The target is an SsgA family protein from Streptomyces, a regulator of sporulation and cell division. Its binding site is a patch of β-strands and adjoining loops, where hydrophobic side chains lie among several arginines.

Target sequence: MSQHLTPVLRAVTAVVSVPDRRGAPLPARLRYDPADPYAVRLSLGRPGTGPVDWVFARDLLAEGLRRPAGEGDVLVFPRHGCLPDTLRIVLRRPGAGAALVELPASETERFLRDTWELVPPGTEAAHAGIESGLARLTARRD

Starting nanobody (VHH): QVQLVESGGGLVQVGGSLRLSCVVSGSISSIWAMGWYRQAPGKRREMVADIFVGGITNYAGSVKGRFTISRDNAKKTSYLQMNNVKPEDTGVYYCRLYTSGEYWGQGTQVTVSS

All structures and outcomes here are computational predictions, with no experimental measurement behind them. Residues are numbered sequentially along each chain, not by an antibody scheme.

At the start, the binder's CDR1 and CDR3 meet target Pro68 and Phe77, while CDR2 covers target Arg88, Val90 and Leu100. The framework reaches target His80 and Cys82.

## Round 1: Y98D

Binder Tyr98, in CDR3, rests on target Phe77 and hydrogen-bonds to Arg88. What happens when it becomes aspartate?

The variant is a better predicted binder and becomes the working design. Asp98 gives up the hydrogen bond but contacts target Pro68 and Phe77, and binder Asn58 gains a hydrogen bond to target Glu102. A small acidic residue may suit the positive surroundings of target Arg88.

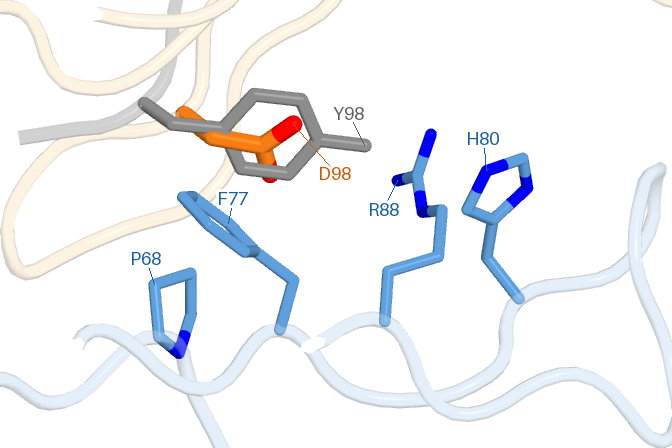
Y98D near target Pro68, Phe77 and Arg88, with the old side chain gray, the new one orange and target residues blue. Each close-up shows one of several predicted models, with close polar atoms joined by dashes; the text counts only contacts that most of the models share.

## Round 2: R96T and E102Y

In CDR3, binder Arg96 lies against target His80, close to the like charge of Arg88, and binder Glu102 touches target Pro68. How do threonine and tyrosine fare in their places?

The pair is far inferior by the score and is dropped. No reliable pose emerges, so contacts cannot explain the loss or assign it to either change.

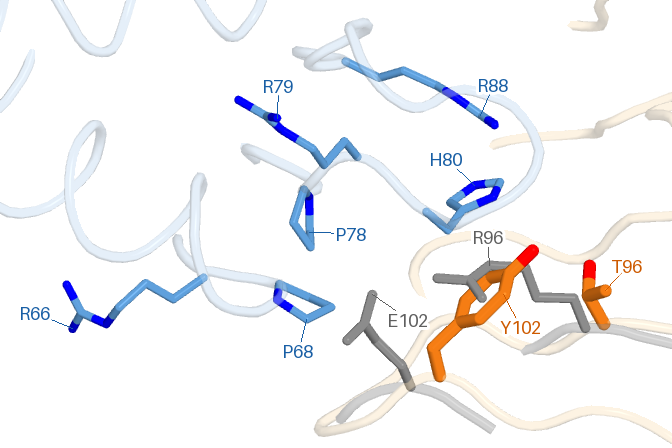
R96T and E102Y with target Pro68, His80 and Arg88.

## Round 3: G54R

Binder Gly54, in CDR2, only grazes target Pro19 and Ala98. What does arginine do here?

It makes a far poorer predicted binder that cannot be placed with confidence, so glycine stays. Repulsion from nearby target Arg92 is one possible cause.

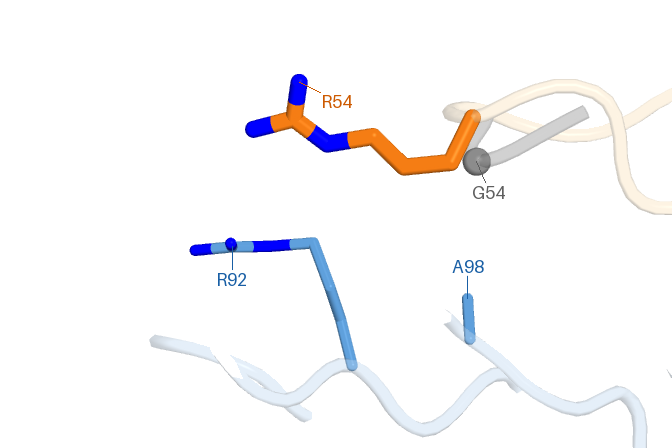
G54R beside target Arg92 and Ala98.

## Round 4: G54Y

What if the same lightly engaged glycine becomes tyrosine?

Predicted binding is about the same, and the change is not kept. Tyr54 reaches target Val90, Arg92 and Ala98, but binder Val53 loses its contact with that arginine. The position appears to accept bulk, with the gain and loss perhaps cancelling.

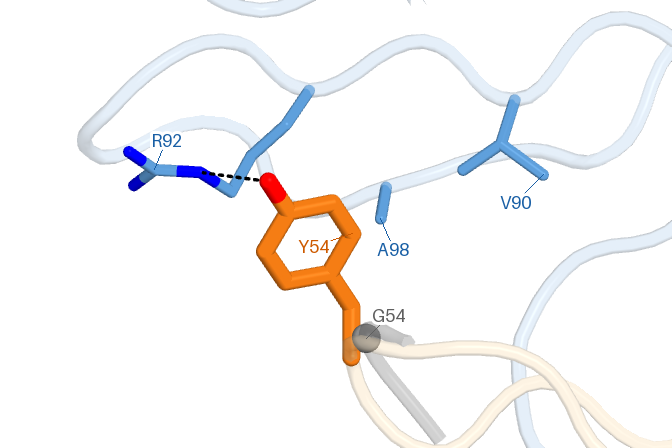
G54Y with target Val90, Arg92 and Ala98.

## Round 5: F52Y and G54F

Binder Phe52, in CDR2, sits against target Phe77, Arg88, Val90 and Leu100. What follows from giving it a hydroxyl while Gly54 becomes phenylalanine?

The score hardly moves, and the working design stands. Tyr52 keeps the hydrophobic contacts and hydrogen-bonds to target Arg88, while Phe54 meets the same residues as Tyr54. However, binder Asp50 loses its salt bridge to target Arg88, and binder Val53 and Glu102 lose their packing. This looks like an even trade.

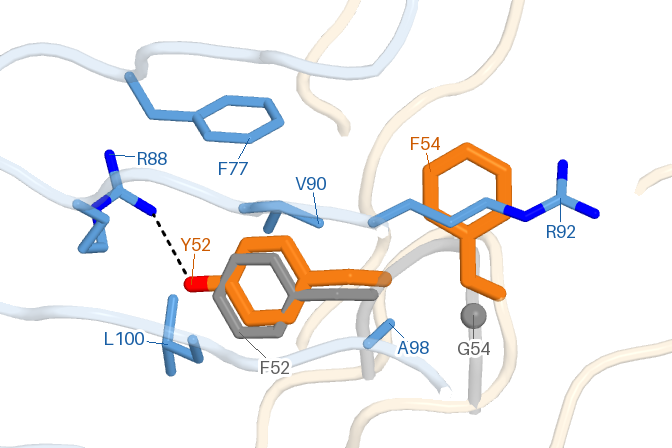
F52Y and G54F among target Phe77, Arg88, Val90 and Arg92.

## Round 6: I56M and S100R

Binder Ile56, in CDR2, contacts target Ser17, Pro19, Ala98, Ala99 and Leu100, while binder Ser100, in CDR3, skims target Pro68. How do methionine and arginine compare?

Together they are superior by the score, and both carry forward. Met56 exchanges target Ser17 for Val18 and Val90 and keeps the rest. Arg100 only brushes target Pro68, Gly70 and Glu71. Flexible methionine may fit the hydrophobic patch more fully, though this round isolates neither change.

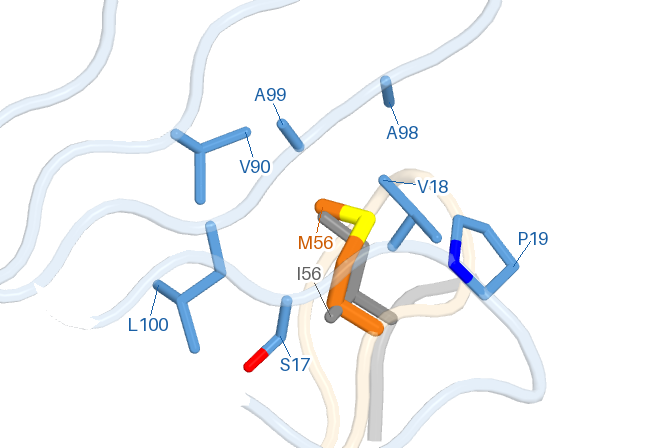
I56M with target Val18, Pro19, Val90 and Leu100.

## Round 7: N58T

Binder Asn58, in CDR2, hydrogen-bonds to target Glu102. What is the effect of threonine?

This variant is expected to be a stronger binder and becomes the working design. Thr58 hydrogen-bonds to target Arg88 instead. Its hydroxyl may help steady the arginine that binder Asp50 already engages.

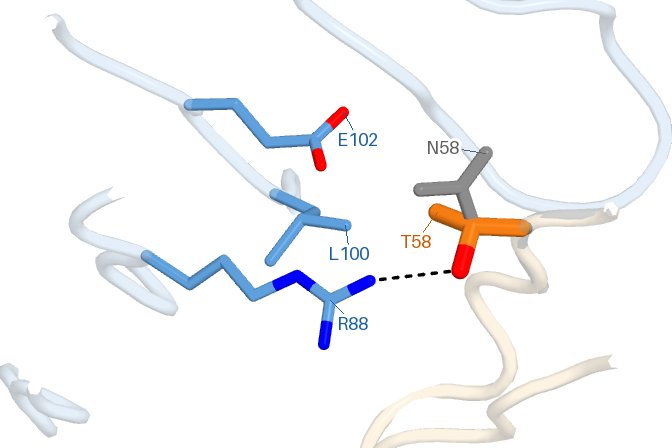
N58T near target Arg88, Leu100 and Glu102.

## Round 8: A33L

Binder Ala33, in CDR1, touches target Phe77. How does the larger leucine fare?

The result is a poorer predicted binder, so alanine remains. Leu33 still touches only target Phe77, while binder Val53, Thr58 and Arg96 lose their interactions, and Arg96 ends up near the like charge of target Arg88. The added bulk probably nudges the interface out of register.

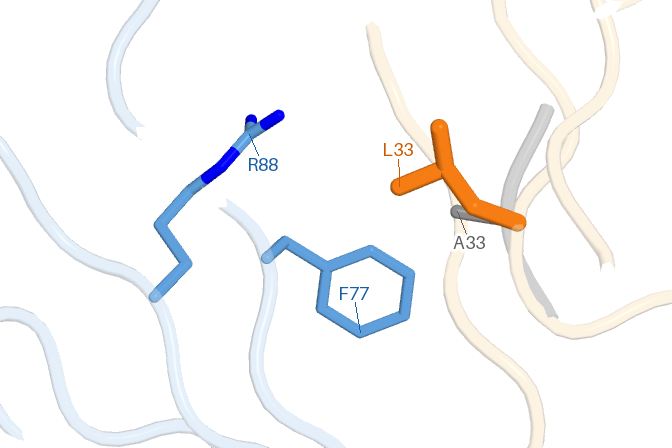
A33L beside target Phe77 and Arg88.

## Round 9: G55I and R100P

Binder Gly55, in CDR2, has slight contact with target Pro19, as binder Arg100 does with target Pro68 and Gly70. What comes of isoleucine and proline at these positions?

A far weaker binder is expected, with no dependable pose, and neither change is kept. A β-branched residue replacing glycine could strain one loop, and proline could strain the other, but their effects cannot be separated.

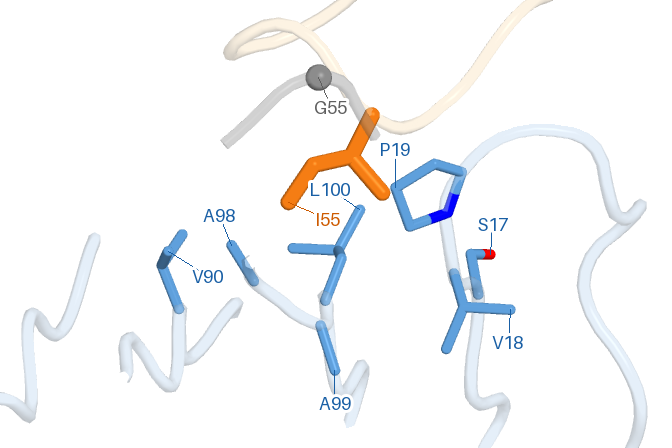
G55I with target Pro19, Ala98 and their neighbours.

## Round 10: G55M and G101R

Binder Gly55 skirts target Pro19, and binder Gly101, in CDR3, just reaches target Pro68. What if they become methionine and arginine?

The two designs are about level by the score, and both glycines stay. Met55 still only grazes target Pro19, and Arg101 finds no lasting partner. Neither position seems to require glycine, perhaps because the side chains point away from the target.

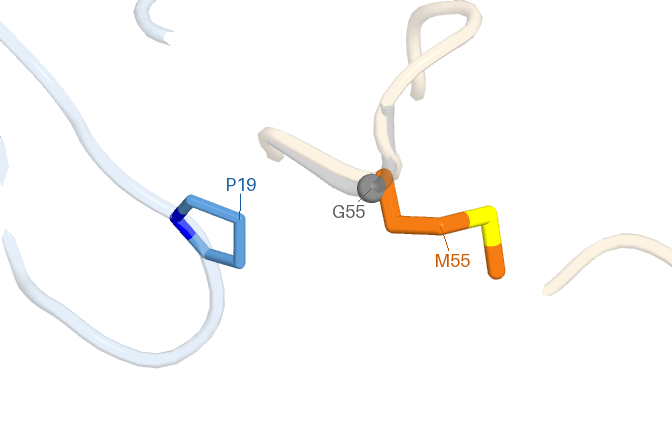
G55M next to target Pro19.

## Round 11: D98P and G101S

In CDR3, binder Asp98 now rests on target Phe77, with binder Gly101 at the fringe of target Pro68. How do proline and serine perform there?

They give a far poorer predicted binder and are discarded. Pro98 makes only glancing contact with target Pro68 and Phe77, Ser101 has no consistent contact, and binder Glu102 leaves target Pro68. Proline distorting the loop is the likelier cause, since position 101 accepts arginine in round 10, but it is not tested alone.

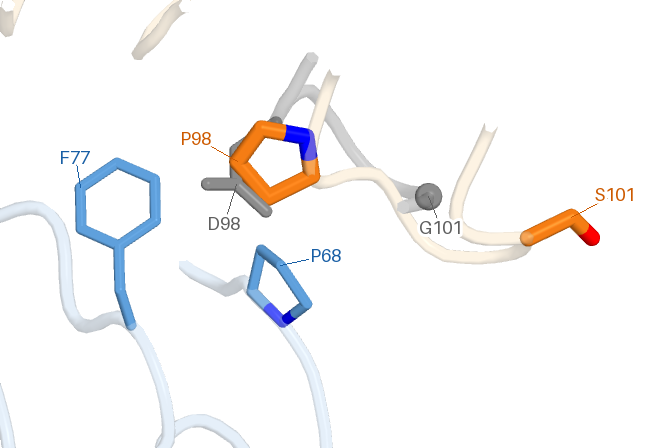
D98P and G101S with target Pro68 and Phe77.

## Round 12: D50F

Binder Asp50, in CDR2, forms a salt bridge with target Arg88. What happens with phenylalanine instead?

By the score the variant is inferior, and aspartate is retained. Phe50 makes no stable target contact, and binder Thr58 now touches target Arg88 without a hydrogen bond. The arginine loses two polar partners, which likely explains the decline.

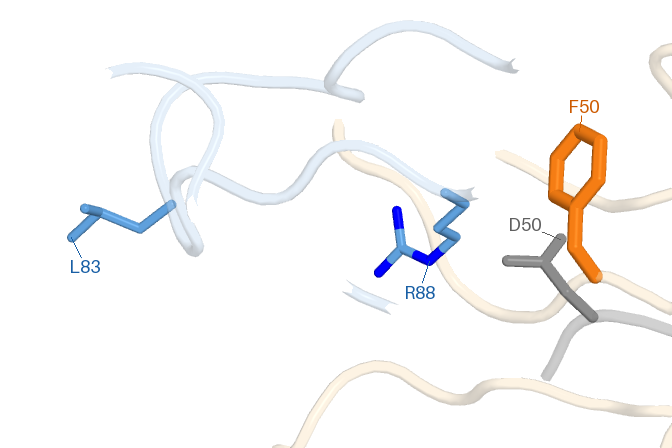
D50F near target Leu83 and Arg88.

## Round 13: M56S

Binder Met56 spans target Val18, Pro19, Val90, Ala98, Ala99 and Leu100. How does a small polar serine compare?

It is expected to be a much weaker binder, so methionine stays. Ser56 hydrogen-bonds to the backbone of target Ser17 but packs only against Leu100, and binder Val53 loses target Arg92. One hydrogen bond apparently cannot replace broad hydrophobic coverage.

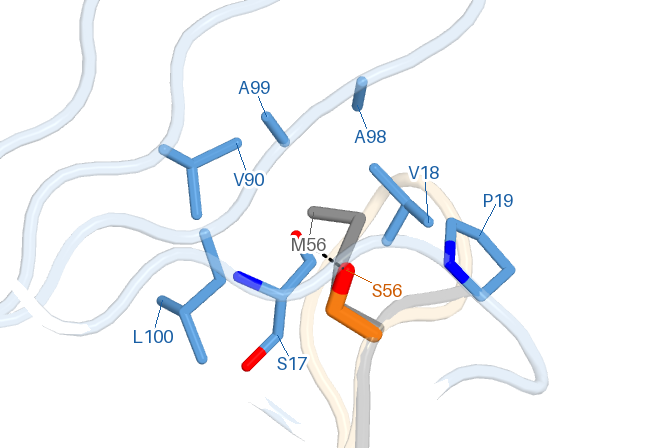
M56S with target Ser17, Pro19, Val90 and Leu100.

## Round 14: R96N

Binder Arg96 lies along target His80. What does the shorter, neutral asparagine do?

It yields a poorer predicted binder and is not adopted. Asn96 scarcely reaches target His80, and the binder's framework Arg45 loses target Cys82. Arginine's length probably helps hold this target loop.

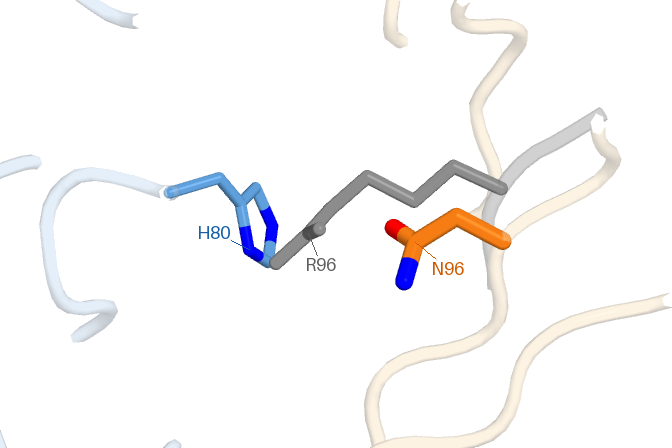
R96N beside target His80.

## Round 15: R100K

Binder Arg100 lightly touches target Pro68 and Gly70. What follows from a swap to lysine?

Predicted binding is essentially unchanged, and the working design keeps arginine. Lys100 has no persistent contact, and binder Val53 loses target Arg92. Either positive residue seems acceptable at this peripheral position.

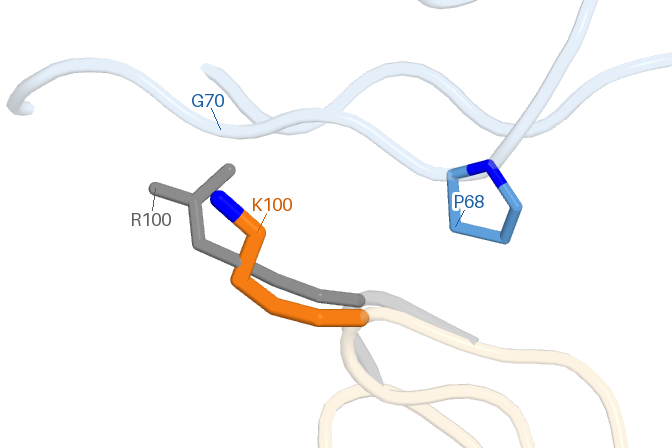
R100K near target Pro68 and Gly70.

## Round 16: W32D

Binder Trp32, in CDR1, covers target Pro68, Ala69, Gly70, Leu75 and Phe77. What happens when it becomes aspartate?

The variant is far inferior by the score and is set aside. Asp32 retains only target Phe77, binder Thr58 loses its hydrogen bond, and binder Glu102 loses its packing. The broad indole ring likely anchors a nonpolar surface that a small charged group cannot cover.

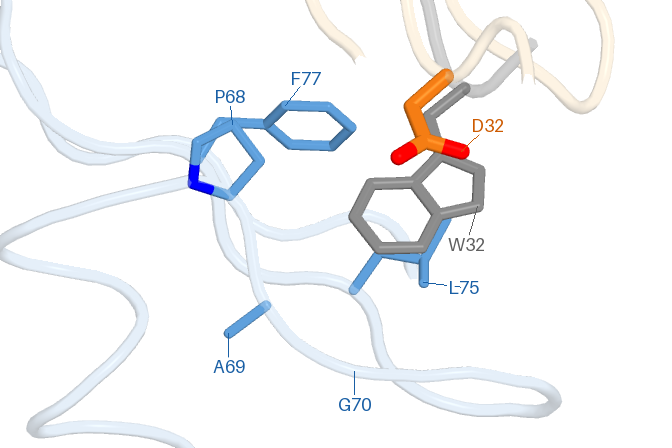
W32D with target Pro68, Ala69, Gly70, Leu75 and Phe77.

## The resulting design

The best design is the one reached in round 7, carrying I56M, N58T, Y98D and S100R. It is a far better predicted binder than the start, and its interface is modelled with confidence.

Final sequence: QVQLVESGGGLVQVGGSLRLSCVVSGSISSIWAMGWYRQAPGKRREMVADIFVGGMTTYAGSVKGRFTISRDNAKKTSYLQMNNVKPEDTGVYYCRLDTRGEYWGQGTQVTVSS

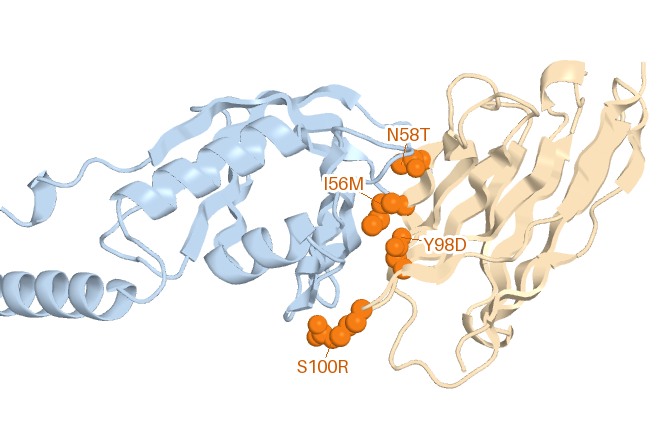
The whole final complex, with the target pale blue, the binder pale orange and side chains that differ from the start as orange spheres.

## What this target wants

The predictions favor two hydrophobic anchors on the binder: a broad aromatic at position 32 over target Pro68, Leu75 and Phe77, and a long nonpolar side chain at 56 between target Pro19, Val90 and Leu100. An aromatic ring at binder position 52 bridges these patches. Target Arg88 is best served by polar partners, binder Asp50 and Thr58. The binder also does better with a small residue at 33, aspartate rather than tyrosine at 98, and a long arginine at 96 reaching target His80.

The predictions disfavor small polar replacements for either anchor, leucine at 33, phenylalanine for the acid at 50, and arginine at 54. Prolines in CDR3 and isoleucine at 55 are suspect, though they appear only in paired changes. Aromatics at 54 are tolerated without predicted gain, which suggests that new contacts must be weighed against those they displace.